Q: The target is a PapB/FocB family fimbrial expression transcriptional regulator from Escherichia coli: MASFEKIDEFDKELFCGEVDEMHFYLLVAVSSIHSKKIILAMKDYLVCGYSRKTVCEMHNVNNGYLSISLARLRRIHYYIKRMIPFYNIDENWGGNGLH

The starting antibody Fv, numbered sequentially along each chain, is: VH: QVQLQESGPGLVKPSETLSLTCTVSGGSISSSSYAWGWIRQPPGKGLEWIGSIFSSGTAYYNPSLKSRVTISVDTSKNQFSLKMNSMTAADTAVYYCARAKSPGKEPKPGISGLFLDYWGQGTLVTVSS VL: QSALTQPPSVSGAPGQRVAISCTGSSATLNDSYRVHWYQQLPRTAPKLLIYGNDKRPSGVPDRFSGSQSGTSASLVITGLQPEDEADYFCQSFDEDEEALVFGTGTKVTVL

Predicted starting complex, target first:
Amino acid sequence: MASFEKIDEFDKELFCGEVDEMHFYLLVAVSSIHSKKIILAMKDYLVCGYSRKTVCEMHNVNNGYLSISLARLRRIHYYIKRMIPFYNIDENWGGNGLH
Amino acid sequence: QVQLQESGPGLVKPSETLSLTCTVSGGSISSSSYAWGWIRQPPGKGLEWIGSIFSSGTAYYNPSLKSRVTISVDTSKNQFSLKMNSMTAADTAVYYCARAKSPGKEPKPGISGLFLDYWGQGTLVTVSS
Amino acid sequence: QSALTQPPSVSGAPGQRVAISCTGSSATLNDSYRVHWYQQLPRTAPKLLIYGNDKRPSGVPDRFSGSQSGTSASLVITGLQPEDEADYFCQSFDEDEEALVFGTGTKVTVL
């Protein structure tokens, strides 16, 4: 369990329709996913809140491929959250640090 | 403060079409921040989502009802409406209109995750010969 | 088809804690979708009680709390009051039906 359980609580999952657009594209950038079709399908699901069935139909993407791609982003998100303590973010924000 | 008011007939004959209108006051139906929904509740029973519409005119429907339901928006009157064909006794219910919102920080065009933050008072529609 | 199942009724004395479960499937309750809760007082319209699993709108007392884990969600009322006697409904998104879905409803009785 990471030392920052509060952070894990806020970001347990990437919820459908609740992911910030910039956050989504940063996750994609770290993932090395390059397929435009799957990126747009994942964006419509995570950022826009369309259903899985709808995004698969819109972008002509296989549902299994969507599931694998979403799991990949969720795994990256999970490990990024666990990396936060290594950047001393709480000390800077709690200790009058400059940004 | 936003308020929603249902209007329409309280009695509908079997096989006929129900038409209901929801008038929105204290807010704009053309806002991209919200969707607008219809929900029904048979007497003594639970809630059933009928469908929702965005100000763009994009509508989503409960698949169990989709073949006989149309929801539309009239931005000039600040209203949205429900039309349900081929009414039967099983459609007797209190019909509610409601405003729908995403739990995220920004408005979204999809319906997954929507909740209903303001409801109308409801109108009883009885289907009887 | 895919329903959110709630107990038909729960009861408690004033001041007690009651919990209302909302049980779904991987299609209706999962880590991708939020659960919301509504209170319906007798002969009135439903009112939003909890949104986004655990968030209270303004005016809802903090004795109401929500949580979600796996295919289950829970609404907890602590310090039960007579005015809490109502029907309570959970709501989520059914990804198979592509529809908003409500739970079967729970009547809370204050003894």

A: Every structure and binding effect here comes from computed models of the complex, not from measurement.

Q: Would I to L at heavy position 111, R to Y at light 34 and D to E at light 96 change binding?

A: Yes, predicted binding is weaker, and the mutant has no reliable placement. Originally, light R34 in CDR-L1 lies against target F15 and forms a salt bridge with E18, a bridge tyrosine cannot make. Heavy I111 grazes target G49, and the light D96 backbone hydrogen-bonds to target K53. No substitution can be blamed alone. The start remains the working design.

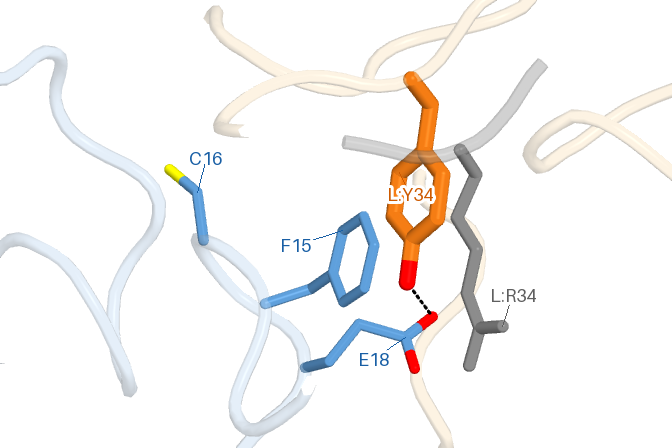
R to Y at light 34 beside target F15, C16 and E18, with the old side chain gray, the new orange and the target blue. In every panel, a dashed line is a polar contact in that particular model; the description keeps to bonds found in a majority of the models.

Q: Which binds more strongly, the working design or a mutant with S to L at heavy 102 and G to D at heavy 104?

A: The working design, by prediction. Its small CDR-H3 residues, heavy S102 and G104, only brush target G17 and E18, respectively. Aspartate might be repelled by target E18, but the mutant's pose is too uncertain to tell.

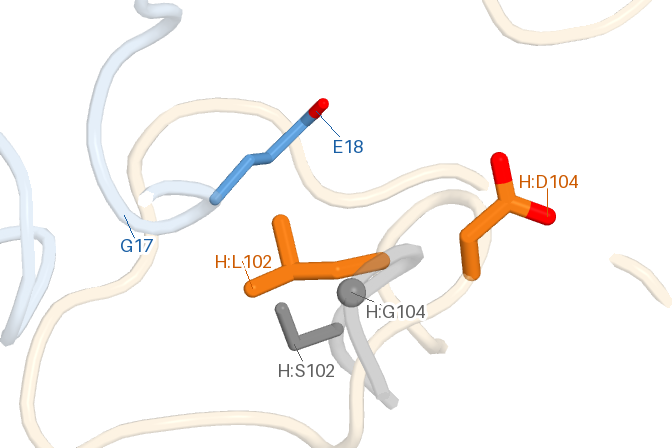
S to L at heavy 102 and G to D at heavy 104, near target G17 and E18.

Q: Would G to I at heavy 110 with S to D at light 32 hurt the grip?

A: Yes, binding is expected to weaken. Heavy G110 and light S32 make backbone hydrogen bonds with target C48 and C16, respectively, and the serine also bonds to target R74. No dependable pose emerges, though branched isoleucine may distort a CDR-H3 shape that glycine permits.

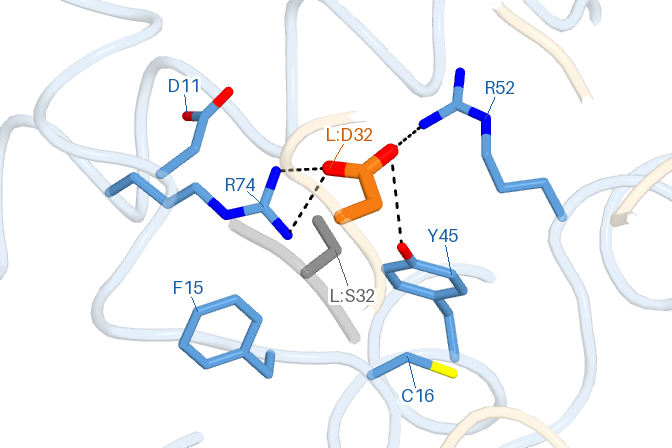
S to D at light 32, near target C16, Y45, R52 and R74.

Q: Is K to Y at heavy 108 with E to H at light 98 predicted to strengthen or weaken binding?

A: Predicted to weaken it. Heavy K108 rests against target G17, V47 and C48, while light E98 in CDR-L3 hydrogen-bonds to target S51 and T54. A carboxylate suits those hydroxyls, so losing it may contribute, but the new contacts are unresolved.

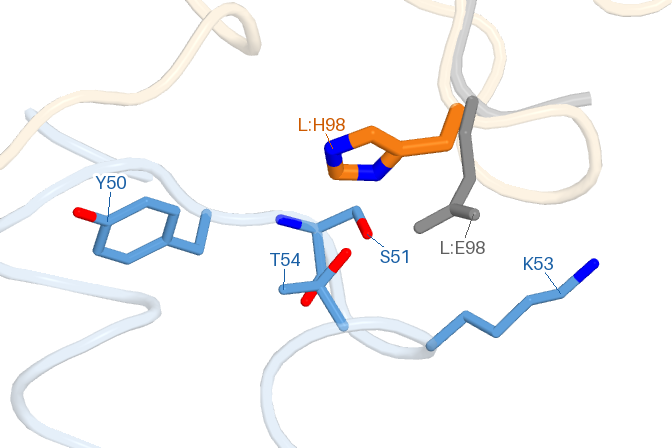
E to H at light 98, overlaid on the working design's pose near target S51, K53 and T54.

Q: Would K to N at heavy 108, P to S at heavy 109 and I to V at heavy 111 make a difference?

A: Essentially none to predicted binding, so they are not kept. The shorter heavy N108 reaches only target C48. Heavy S109 retains proline's contact with target Y50 and trades packing against C48 for a backbone hydrogen bond. Heavy V111 still just skims target G49. The losses and gains may cancel.

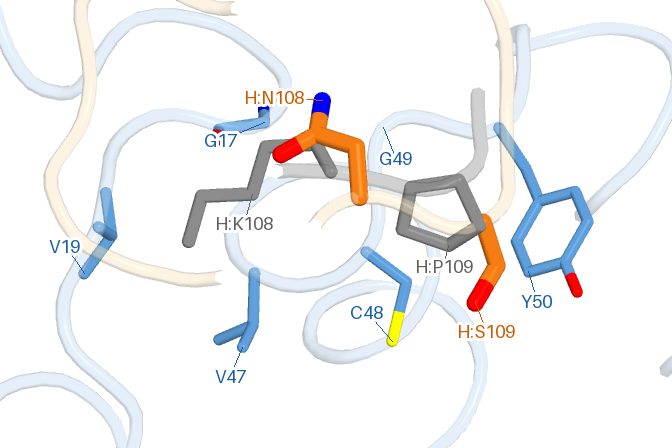
K to N at heavy 108 and P to S at heavy 109, near target V47, C48 and Y50.

Q: How does K to D at heavy 108, with Y to V at light 33 and R to N at light 34, rank against the working design?

A: The working design is predicted to bind more strongly. Its light Y33 contacts target C16 and Y45, light R34 pairs with target E18, and heavy K108 bonds to the target V47 backbone. Shortening all three may remove too much contact at once, although the mutant cannot be placed confidently.

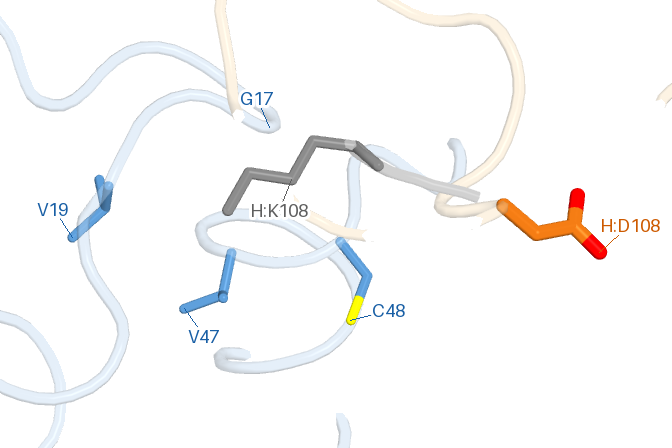
K to D at heavy 108, overlaid on the working design's pose near target G17, V47 and C48.

Q: Would S to L at heavy 112, Y to W at light 33 and R to I at light 34 loosen the hold?

A: No, predicted binding holds steady, and the working design stays. Heavy L112 keeps the backbone bond with target G49 and adds packing against C16 and S51. Light W33 loses target Y45, and light I34 touches target F15 and E18 without a salt bridge. Light S32 loses its hydrogen bonds, but light D31 gains salt bridges to target R52 and R74, perhaps compensating.

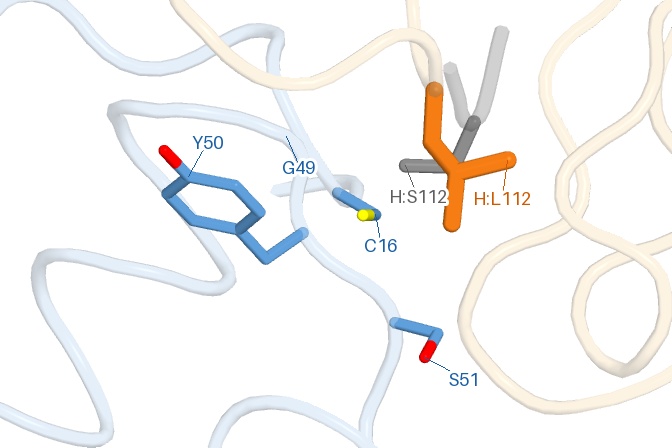
S to L at heavy 112, near target C16, G49 and S51.

Q: Should S to G at heavy 112 with R to H at light 34 strengthen or weaken binding?

A: Neither; predicted binding stays about the same, and nothing is carried forward. Heavy G112 preserves the backbone bond with target G49, which needs no side chain. Light H34 still meets target F15 and hydrogen-bonds to E18, suggesting the salt bridge is replaceable.

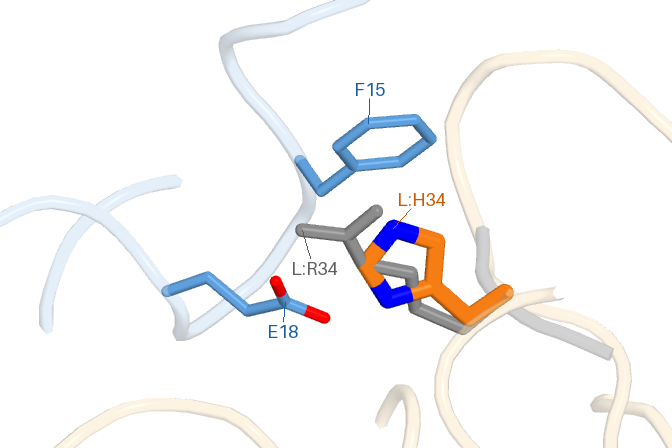
R to H at light 34, beside target F15 and E18.

Q: Would the antibody bind differently with S to D at heavy 112 and N to I at light 53?

A: Yes, more weakly in the prediction, with no trustworthy pose. The heavy S112 side chain hydrogen-bonds to the target G49 backbone, where a charge may be hard to accommodate. Light N53 in CDR-L2 only grazes target F15, but its substitution could also matter.

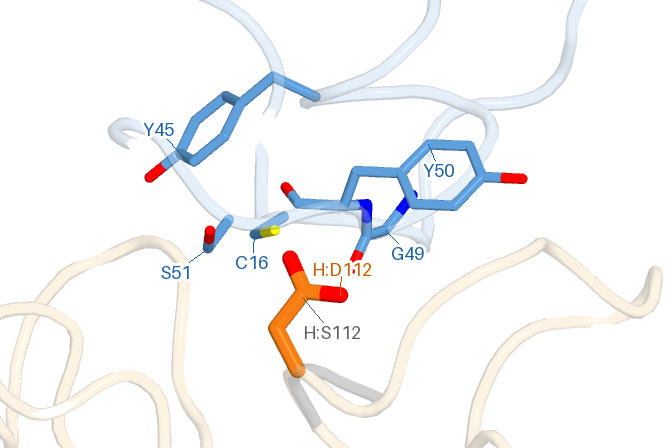
S to D at heavy 112, overlaid on the working design's pose near target C16, G49 and S51.

Q: How does S to D at light 32 with F to Y at light 93 rank against the working design?

A: The two look equivalent in predicted binding, and the mutant is not kept. Light D32 retains the backbone bond with target C16, hydrogen-bonds to Y45 and forms salt bridges with R52 and R74. Light Y93 in CDR-L3 loses most of phenylalanine's contact with target S51. The contacts do not clearly explain why the added bonds bring no net gain.

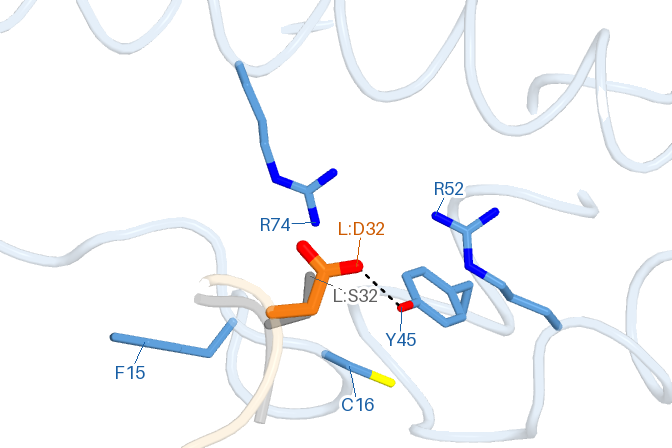
S to D at light 32, near target Y45, R52 and R74.

Q: Would K to T at heavy 108, S to N at heavy 112 and E to Q at light 98 hurt the grip?

A: Yes, modelled binding weakens. All three original side chains hydrogen-bond along the target stretch from V47 to T54. Neutral glutamine may hold target S51 and T54 less well than glutamate, but the uncertain pose leaves the cause open.

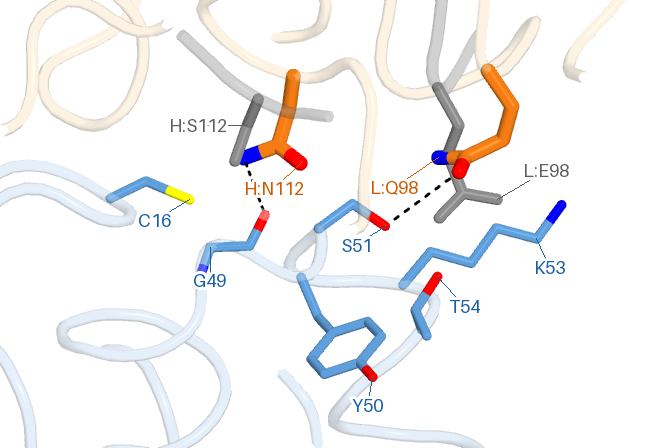
E to Q at light 98 and S to N at heavy 112, near target G49, S51 and T54.

Q: Is Y to F at heavy 60 with Y to R at light 33 expected to strengthen or weaken binding?

A: Neither; predicted binding is about level, so the working design stands. Heavy F60 in CDR-H2 loses a marginal contact with target Y50. Light R33 merely brushes target C16 and Y45, where tyrosine packed, while light E95 gains contacts with target S51 and R52. The ring at light 33 appears dispensable.

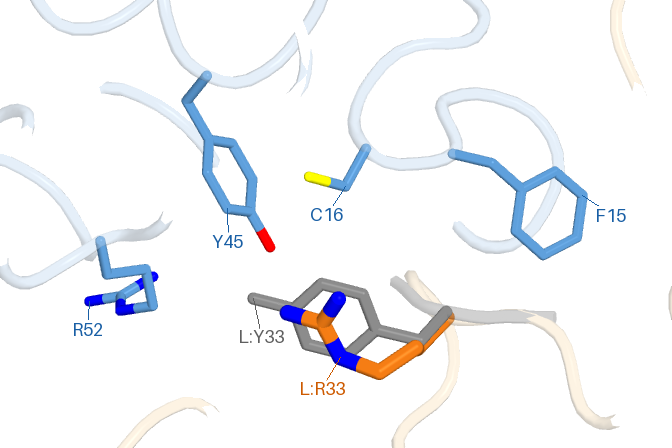
Y to R at light 33, near target C16, Y45 and R52.

Q: Would S to Q at heavy 112, R to N at light 34 and E to R at light 98 alter binding?

A: Yes, it is predicted to weaken. The side chains bonding to target G49, E18, S51 and T54 are all replaced, and no clear pose results. Light R98 would put positive charge near target K53, one plausible penalty.

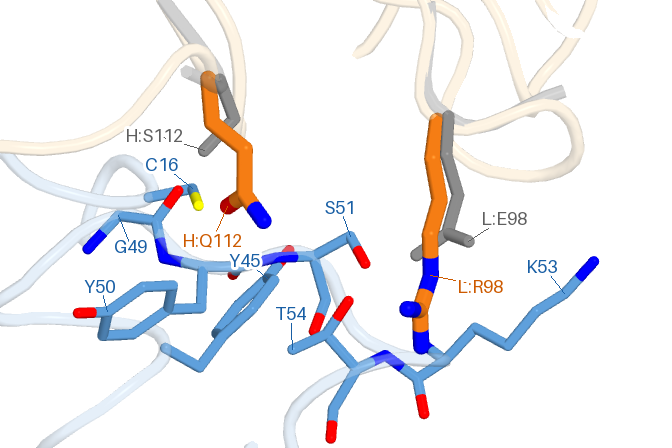
S to Q at heavy 112 and E to R at light 98, overlaid on the working design's pose near target G49, S51 and K53.

Q: Which is stronger, the working design or I to L at heavy 111 with S to D at light 32 and R to F at light 34?

A: The working design is predicted stronger, and the mutant's contacts are uncertain. Light F34 cannot pair with target E18, though neither could the tolerated isoleucine. Light D32 was also tolerated alongside light Y93. As in the first mutant, heavy L111 and a six-membered ring at light 34 appear together, so either could be responsible.

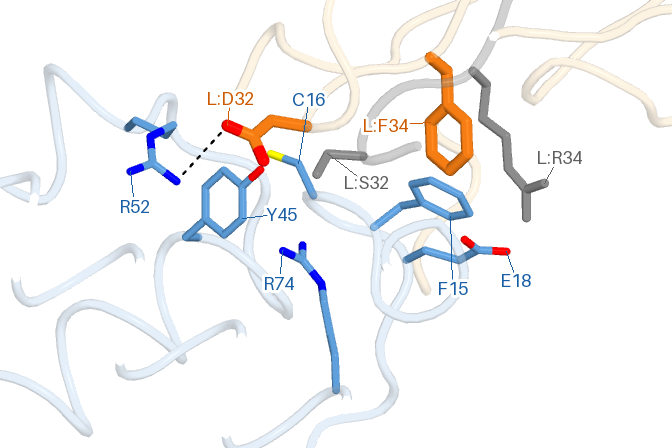
S to D at light 32 and R to F at light 34, near target F15, E18 and R74.

Q: Would G to N at heavy 113 with S to F at light 32 hurt the grip?

A: No, it is predicted to improve it, and this becomes the working design. Light F32 gives up serine's hydrogen bonds and packs against target Y45, R52, S67 and L70, whose ring and carbon chains probably suit an aromatic partner. In CDR-H3, heavy N113 hydrogen-bonds to target E18 and the C16 backbone, where glycine made no consistent contact. Either substitution, or both, may supply the gain.

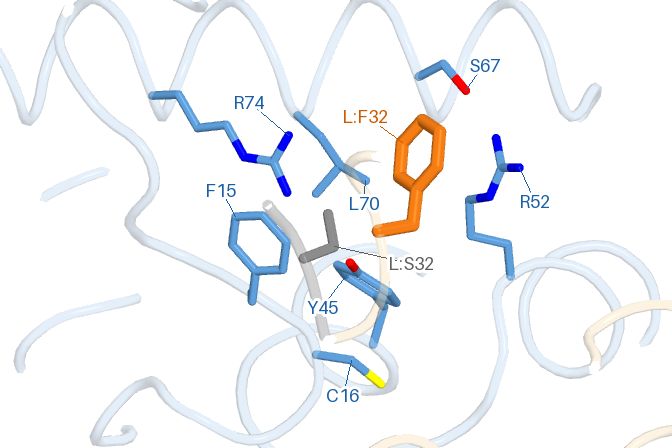
S to F at light 32, among target Y45, R52, S67 and L70.

Q: Should S to K at heavy 112 with F to H at light 32 strengthen or weaken binding?

A: It is predicted to weaken it greatly, leaving no reliable pose. Heavy S112 fits against target G49 and S51, where a charged lysine may sit badly. Histidine is more polar than phenylalanine and may suit target Y45 and L70 less well.

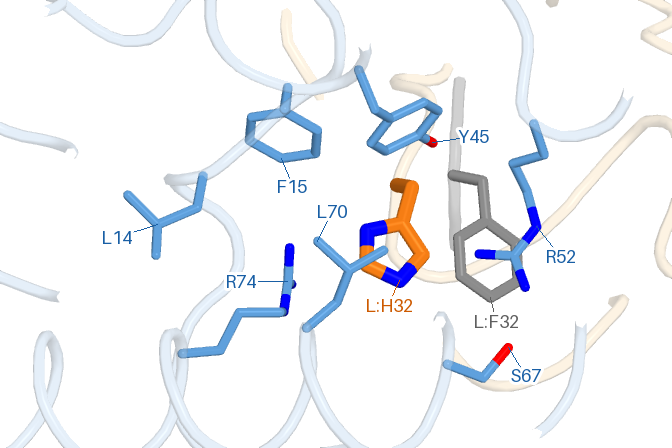
F to H at light 32, near target Y45, L70 and R74.

Q: Would E to K at heavy 106, G to I at heavy 110 and F to Q at light 32 change binding?

A: Yes, computed binding is far weaker, with the placement unresolved. Heavy K106 should relieve repulsion from target D20. Any benefit seems outweighed by losing the ring against target Y45 and L70, replacing the glycine bonded to target C48, or both.

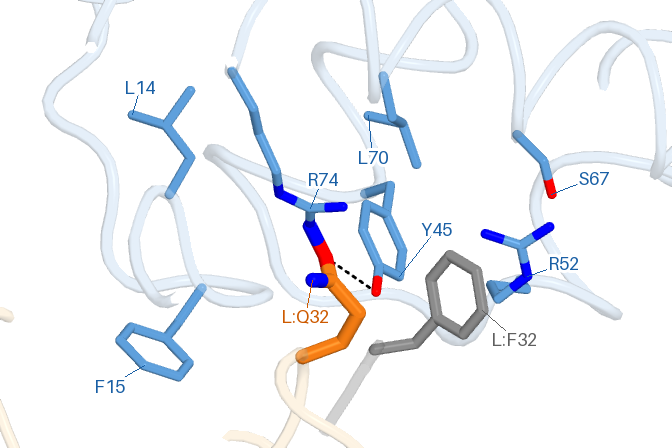
F to Q at light 32, near target Y45, R52 and L70.

Q: How does P to L at heavy 103, with E to Q at heavy 106 and Y to V at light 33, rank against the working design?

A: The mutant is predicted to bind far more strongly and becomes the working design. Heavy Q106 in CDR-H3 still touches target D20, now without a like charge, and hydrogen-bonds to the E21 backbone. Heavy L103 meets target E18 as proline did. Light V33 gives up tyrosine's contacts, while heavy K108 and S112 trade some hydrogen bonds for packing. Charge relief is a plausible contributor, but is not isolated.

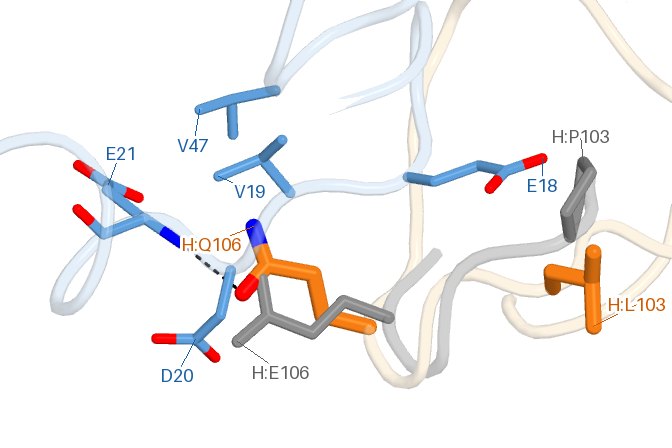
E to Q at heavy 106 and P to L at heavy 103, near target E18, D20 and E21.

Q: Which design is best overall?

A: The one carrying heavy L103, Q106 and N113 with light F32 and V33. It is predicted to bind far better than the start, with a moderately confident interface: VH: QVQLQESGPGLVKPSETLSLTCTVSGGSISSSSYAWGWIRQPPGKGLEWIGSIFSSGTAYYNPSLKSRVTISVDTSKNQFSLKMNSMTAADTAVYYCARAKSLGKQPKPGISNLFLDYWGQGTLVTVSS VL: QSALTQPPSVSGAPGQRVAISCTGSSATLNDFVRVHWYQQLPRTAPKLLIYGNDKRPSGVPDRFSGSQSGTSASLVITGLQPEDEADYFCQSFDEDEEALVFGTGTKVTVL

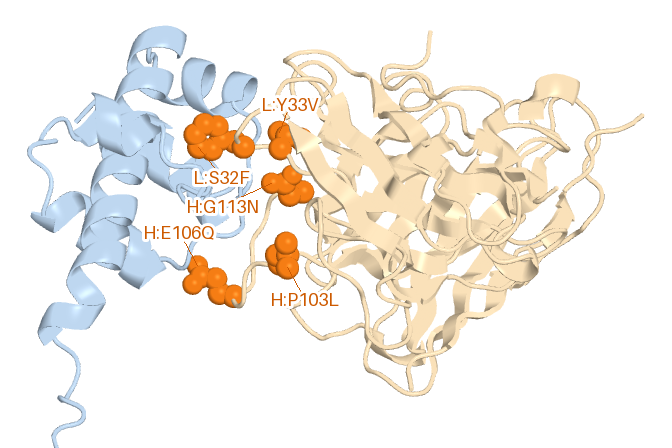
The final complex, with the target pale blue, the antibody pale orange and the substituted side chains as orange spheres.

Q: What does this target want from a binder?

A: The predictions favor CDR-H3 backbone bonds to target C48 and G49 from heavy G110 and S112, with neutral amides at heavy 106 and 113. On the light chain they favor phenylalanine at 32 against target Y45 and L70, arginine or histidine at 34 beside target F15 and E18 (isoleucine is also tolerated), and glutamate at 98 for target S51 and T54. Light 33 needs no ring.

They disfavor isoleucine at heavy 110, charged or amide side chains at heavy 112, polar replacements for light F32 and loss of light E98. Because the substitutions come in groups, each preference is an inference.